Mutations in a minibinder against the copper chaperone PCu(A)C

The target is the copper chaperone PCu(A)C from Chitinibacteraceae.

Target sequence: MLKKCFISAALLCLSVLSFAHEYTVGELQIKHPWARASASGASNAGAFMVINSASDDQLVQVSGEIANKVEIHEMKMVDGVMKMRQISALPLAAGSETKLAPGTYHIMLMGLKQPLKEGEKFPLTLTFAKAGVVTVQVKIEAMTYQASSTAHAAH

Starting binder sequence: DPELDKLYEKFFQRLRAKIKAQGKNPDFVMLFFTMKDGKLMWIAAYEENPTEFTKEELEEYLNSQ

Folding the sequences together gives this model.
Amino acid sequence: MLKKCFISAALLCLSVLSFAHEYTVGELQIKHPWARASASGASNAGAFMVINSASDDQLVQVSGEIANKVEIHEMKMVDGVMKMRQISALPLAAGSETKLAPGTYHIMLMGLKQPLKEGEKFPLTLTFAKAGVVTVQVKIEAMTYQASSTAHAAH
Amino acid sequence: DPELDKLYEKFFQRLRAKIKAQGKNPDFVMLFFTMKDGKLMWIAAYEENPTEFTKEELEEYLNSQ
């Protein structure tokens, strides 16, 4: 009879309240954490999401077992040249939506320990300066997935 | 989009091959999509040095020596 020993594990799994793609921690709402399936031979990948915050905060760390190193990166135009660099913290402005999307900000997964396969998920742990710590499940989407706001507007 | 997935894989492998032919490490190659002014743009990066392309510009770059 395995019944009673497994109840504690199921309760721990239920302590993370989430929809398929949304998480709440303090005054933050984290929407739609996703990554693209990795191309053959890729050693690195990006992860993306949308963060709403009622008050000012900062994303100060991201960690996870999926890669050897996890960093917060910014991509921006400087003097006519596009640059990509690691940043130590991502500001989250009160009352605003902050998008981590290709071409702006992303979570860089460096040295993937396994290929990212479409339809699977992997955990990332996010640390916020004020809201604290949350673990999210990143959905692996198709290699060329685009997170479109048009899908939301179709309602 | 299965056709776009195939194109991405093709561009990624060609970019890795081009970098390898230059004597550089293809493991530092990255390829992204982005939307800019309603158009799908390609961002090809080696290490931290991205270049933004239209589809046609990226094809021309990959076909050149």

All structures and binding effects here come from computation rather than measurement.

The first candidate combines E9Y, I43L and E52I, and predicted binding is weaker. In the starting binder, Glu9 on the first helix hydrogen bonds to the side chain and backbone of target Ser40. On the binder's strands, Ile43 rests against target Met75 and Glu52 grazes target Met82. The mutant cannot be placed reliably on the target, so its new contacts are unknown.

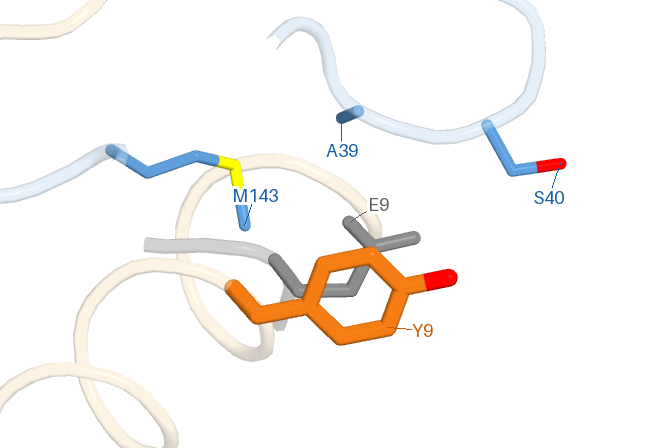
E9Y is shown with the old side chain in gray, the new one in orange, and target Ala39, Ser40 and Met143 in blue. Each close-up shows one of several predicted models, with close polar atoms joined by dashes; a bond that most other predictions lack is treated as absent in the text.

With E9Y alone, computed binding also goes down. Again there is no dependable model of the complex, but tyrosine probably cannot reproduce the hydrogen bonds that the carboxylate accepts from target Ser40. This mutation could be enough to account for the previous result.

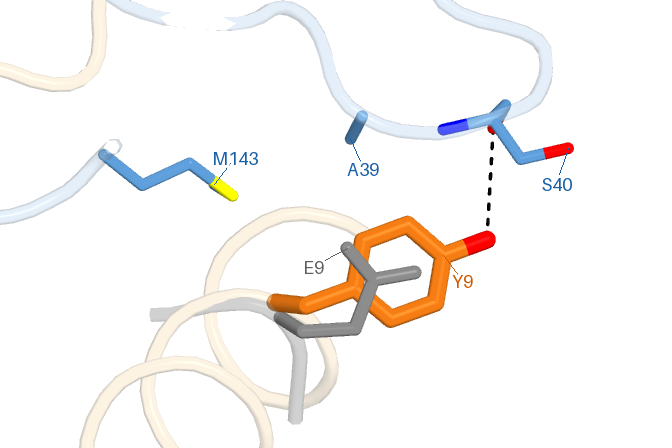
E9Y on its own, beside target Ala39, Ser40 and Met143.

D1Y, at the binder's N-terminus, is expected to reduce affinity. Asp1 only brushes target Thr144, and the tyrosine version has no convincing bound position. So faint a contact does not explain the loss.

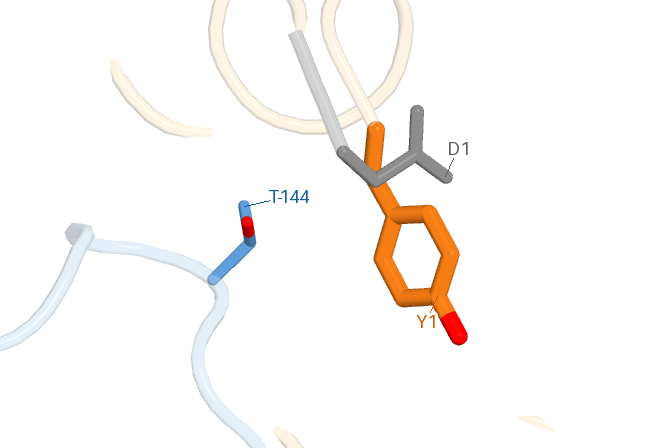
D1Y next to target Thr144.

When E9Y comes with D27S and E48W, predicted affinity is lower. Both added sites are in binder loops, Asp27 lying loosely by target Gly41, Ser43 and Asn44, and Glu48 by target Met84. The binding mode is uncertain, and these mutations evidently do not make up for replacing Glu9.

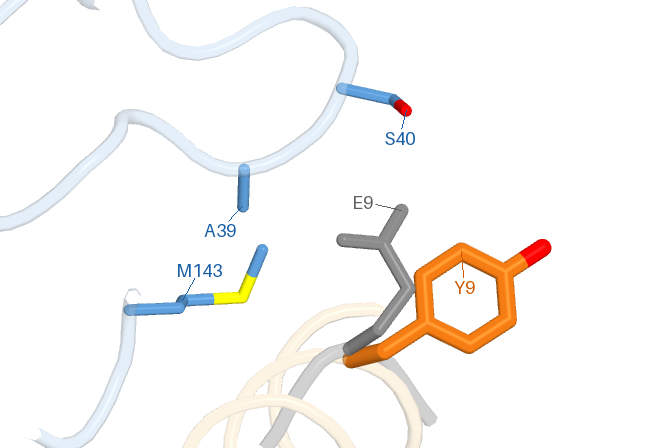
E9Y near target Ala39, Ser40 and Met143, with the candidate overlaid on the parent's pose.

For E9W, D27H and P50L together, predicted affinity decreases. Besides changing the binder's Glu9 and Asp27, this replaces Pro50, which sits in the third strand against target Met82, Lys83 and Met84. No reliable complex emerges, and the three effects cannot be separated. The starting binder remains the parent sequence.

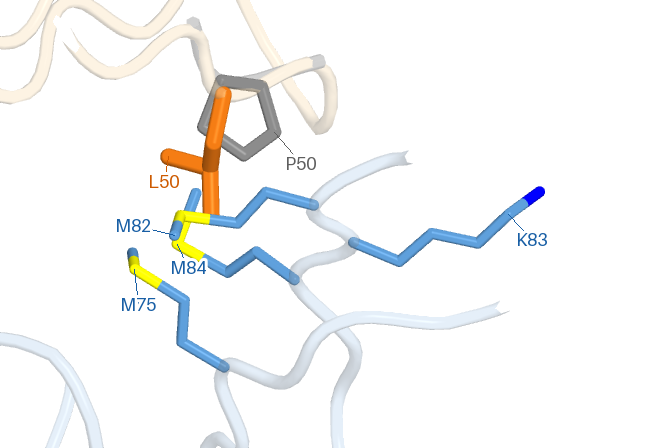
P50L superimposed on the parent's pose, with target Met75, Met82, Lys83 and Met84.

The next candidate carries F33L, and predicted affinity increases. In the binder's first strand, Phe33 lies against target Arg36, Thr144 and Gln146. Leu33 keeps the Thr144 contact and makes a backbone hydrogen bond to Arg36, perhaps because a smaller side chain lets the strand settle closer. On the binder's helix, Glu9 gains contact with target Ala39 as Tyr8 loses it. F33L is carried forward.

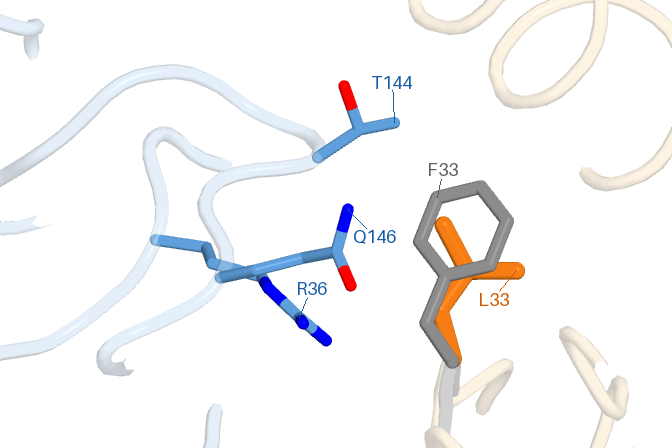
F33L among target Arg36, Thr144 and Gln146.

Adding D5E, M35E and E48N makes predicted binding stronger. Binder Asp5 hydrogen bonds to target Thr144, whereas the longer Glu5 leans on Met143 and Thr144, despite approaching the like charge of target Glu118. Binder position 35 trades packing against target Gln146 for a light touch on Thr150, and Asn48 only skims target His73 and Met84. Binder Tyr8 also regains target Ala39 and leaves Thr144. These contacts offer no obvious cause for the gain, but all three mutations join the parent sequence.

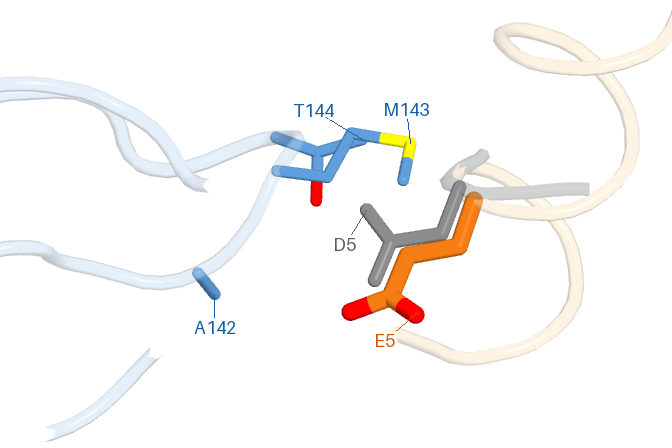
D5E alongside target Ala142, Met143 and Thr144.

N48E reverses one of those mutations, and computed binding goes down sharply. The complex can no longer be modelled with confidence, so asparagine matters here more than its slight contact with target His73 and Met84 suggests. A neutral amide may suit the edge of this methionine-rich patch better than a negative charge.

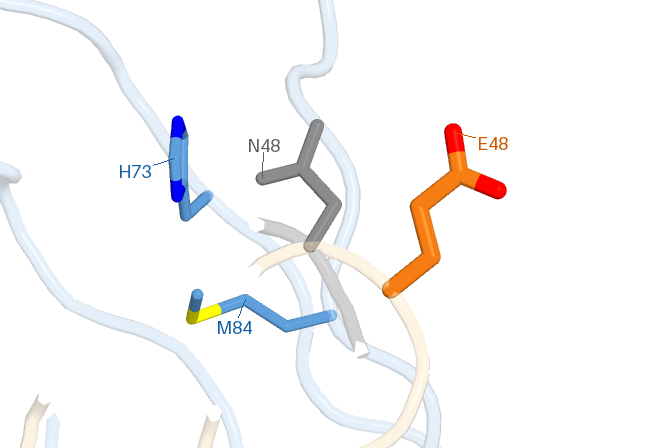
N48E with target His73 and Met84.

With D1Q, predicted affinity is much lower. Binder Asp1 makes only glancing contact with target Thr144, and Gln1 holds no consistent contact at all. The interface does not account for a drop this large. One possibility is that aspartate stabilizes the start of the binder's helix, which would fit D1Y too.

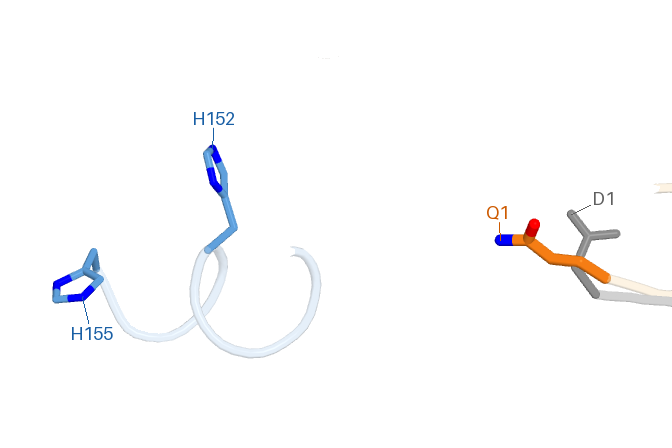
D1Q, drawn with target His152 and His155.

The combination of L4E, L33Y and L40P is expected to reduce affinity greatly. Binder Leu4 and Leu33 both press against target Thr144, while Leu40 just reaches target Gln146. With no trustworthy bound structure, there are several suspects: a charge at a packing site, an aromatic ring back at position 33, and a proline that could disrupt the second strand.

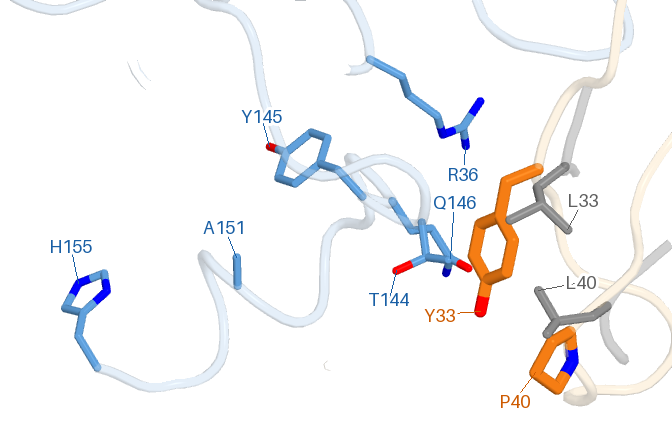
L33Y and L40P with target residues including Arg36, Thr144, Gln146 and Ala151.

Predicted binding is far weaker for E5Y, M30T and L33E. In the parent, Glu5 and Leu33 meet target Thr144, and Met30 lies across target Asn44 and Met108. The candidate's placement is unresolved. Threonine may be too short to stand in for methionine, and glutamate may be costly to bury where leucine sits.

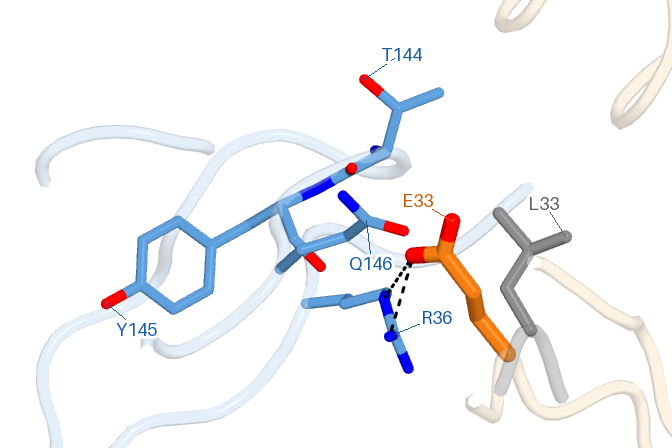
L33E beside target Arg36, Thr144, Tyr145 and Gln146.

L4K, R16E and I43F come next, and predicted affinity decreases steeply. They put a charge on the binder residue facing target Thr144, reverse one near target Gly41, and enlarge the side chain that fits against target Met75 and Met82. Crowding at those methionines is plausible, but there is no reliable pose to confirm it.

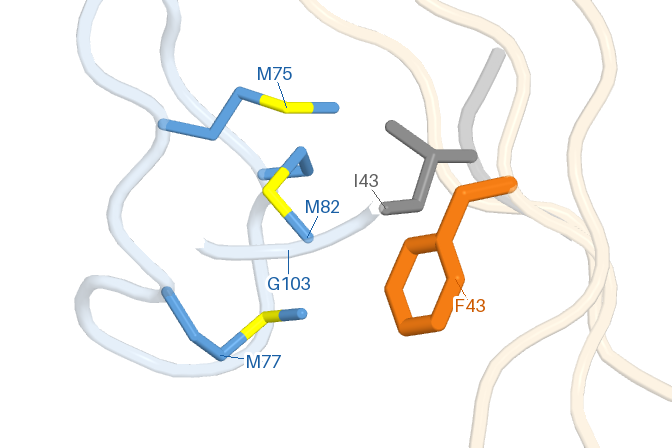
I43F with target Met75, Met77, Met82 and Gly103.

R16Y leaves computed binding about the same. Binder Arg16 hardly reaches target Gly41, and Tyr16 finds no lasting partner. Elsewhere, binder Phe28 picks up target Asn44, Met84 and Met108, while Tyr8 loses target Ala39. The added contacts bring no net benefit, and the mutation is not kept.

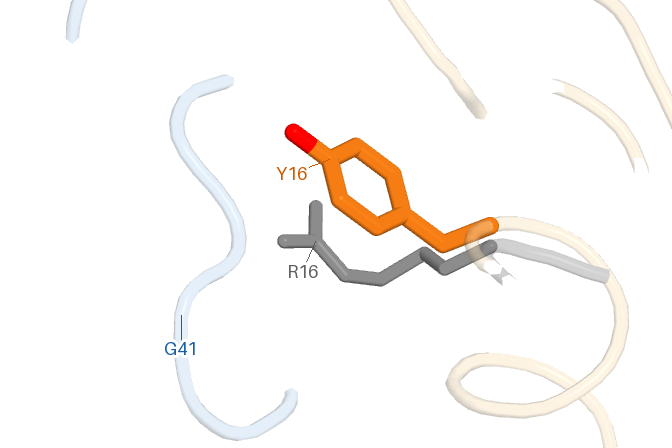
R16Y and target Gly41.

E35M restores the starting residue, and predicted binding is much weaker. Binder Glu35 only grazes target Thr150 in the parent, yet the methionine version has no well-defined bound position. That contact explains little, though a polar side chain may be a better match for the target's serine- and threonine-rich C-terminal stretch.

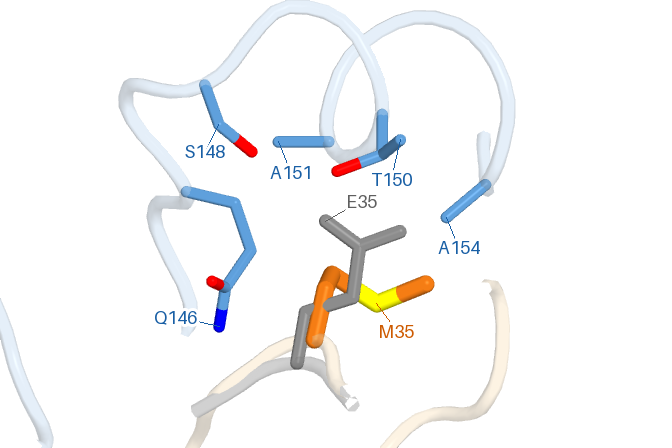
E35M near target Gln146, Ser148, Thr150 and Ala151.

With L4I, M30I and E35R, computed binding goes down a long way. The isoleucines introduce branching near the backbone where binder Leu4 meets target Thr144 and binder Met30 meets target Asn44 and Met108, while arginine reverses the charge at position 35. The modelled complex is uncertain, and either shape or charge could be responsible.

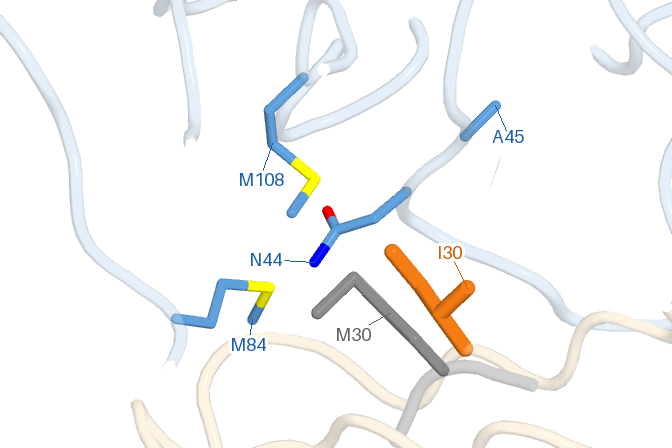
M30I laid onto the parent's pose, with target Asn44, Ala45, Met84 and Met108.

The single mutation E9H gives a far lower predicted affinity. Binder Glu9 nestles against target Ala39 and Ser40 and hydrogen bonds to the latter, whereas histidine yields no credible complex. Together with E9Y, this suggests that the target loop favors a flexible carboxylate over a ring, even one able to hydrogen bond.

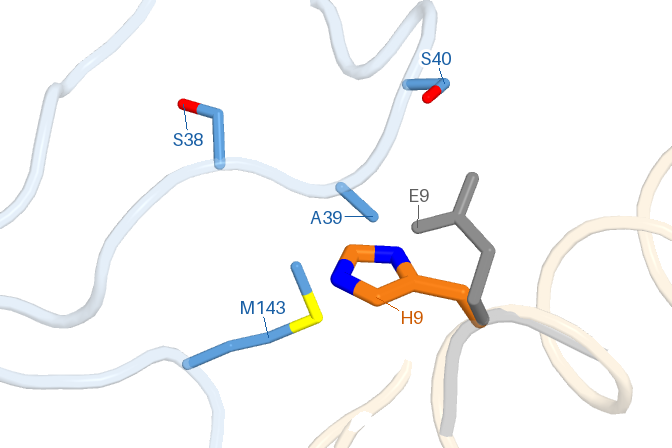
E9H overlaid on the parent's pose, by target Ser38, Ala39, Ser40 and Met143.

A candidate with L4Y, E5T and I43L is expected to reduce affinity substantially. It alters two binder helix residues that rest on target Thr144 and reshapes the side chain covering target Met75 and Met82. Its new contacts cannot be read with confidence, and even the conservative I43L cannot be judged apart from the other two.

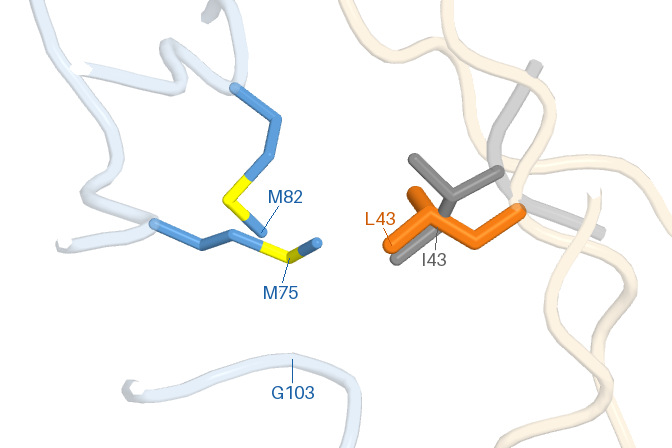
I43L next to target Met75, Met82 and Gly103.

With P50A, computed binding goes up markedly. Binder Pro50 lies against target Met82, Lys83 and Met84, but proline has no backbone NH to donate. Ala50 has one, and it forms a backbone-to-backbone hydrogen bond with Met82 while still touching that residue. Binder Asn48 now pairs with the backbone of target Met84, binder Ala45 packs against the same methionine, and binder Phe32 reaches target Pro102. Removing the proline probably lets the binder's third strand pair with the target's strand. P50A enters the parent sequence.

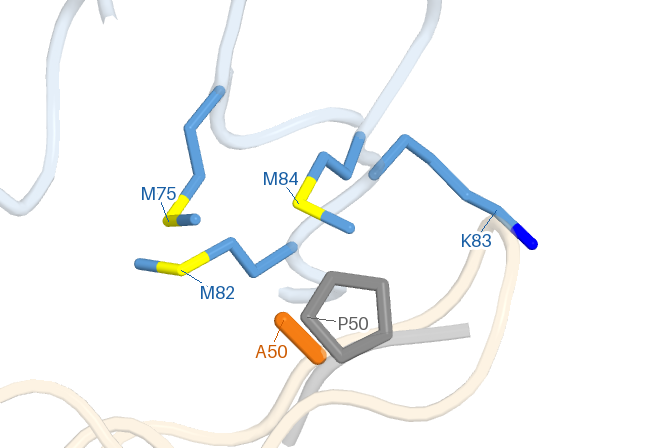
P50A with target Met75, Met82, Lys83 and Met84.

For Y8L, D27Y and L40H on that background, predicted binding is far weaker. Binder Leu8 keeps target Met143 but lacks tyrosine's contact with Ala39. Binder Tyr27 gives up aspartate's hydrogen bond to target Ser43 and makes others to Asn44 and Gly111, and binder His40 hydrogen bonds to target Gln146. The binder's Leu33 and Glu35 gain contacts too. The losses at Ala39 and Ser43 may outweigh all this, but the contacts do not clearly explain the drop. These mutations are not kept.

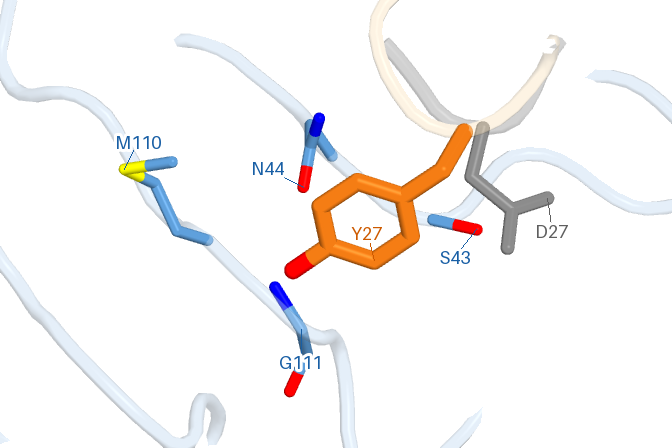
D27Y among target Ser43, Asn44, Met110 and Gly111.

The best design overall carries D5E, F33L, M35E, E48N and P50A. Its predicted affinity is much higher than that of the starting binder, and its interface is modelled with confidence.

Final binder sequence: DPELEKLYEKFFQRLRAKIKAQGKNPDFVMLFLTEKDGKLMWIAAYENNATEFTKEELEEYLNSQ

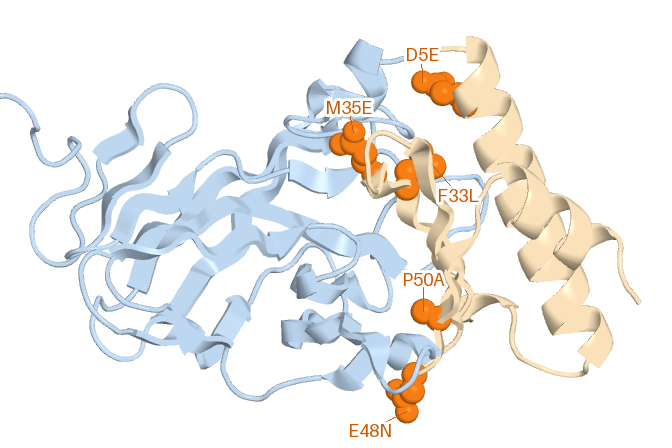
The whole final complex, with the target in pale blue, the binder in pale orange, and side chains that differ from the start as orange spheres.

Against this target, the predictions favor a binder strand whose backbone is free to pair with target Met82 and Met84, with alanine at binder position 50 and asparagine at 48. Beside it they favor a hydrophobic face: binder Met30 on target Met108, Phe32 on target Phe48, Met75, Pro102 and His106, Ile43 on target Met75 and Met82, and Ala45 on target Met84. Leucine is preferred to phenylalanine at binder position 33. Glutamate is preferred to methionine at 35, where in the final model it hydrogen bonds to target Ser149 and the backbone of Ala151.

On the binder's helix, the favored arrangement has Glu9 and Gln13 hydrogen bonding to target Ser40, the aromatic Tyr8 and Phe12 covering target Ala39, and Leu4 and Glu5 against target Thr144. Of these, only Glu9 is supported by single mutations. The predictions argue against a ring at binder position 9, glutamate at 48, proline at 50, and replacing Asp1, however little it seems to touch the target.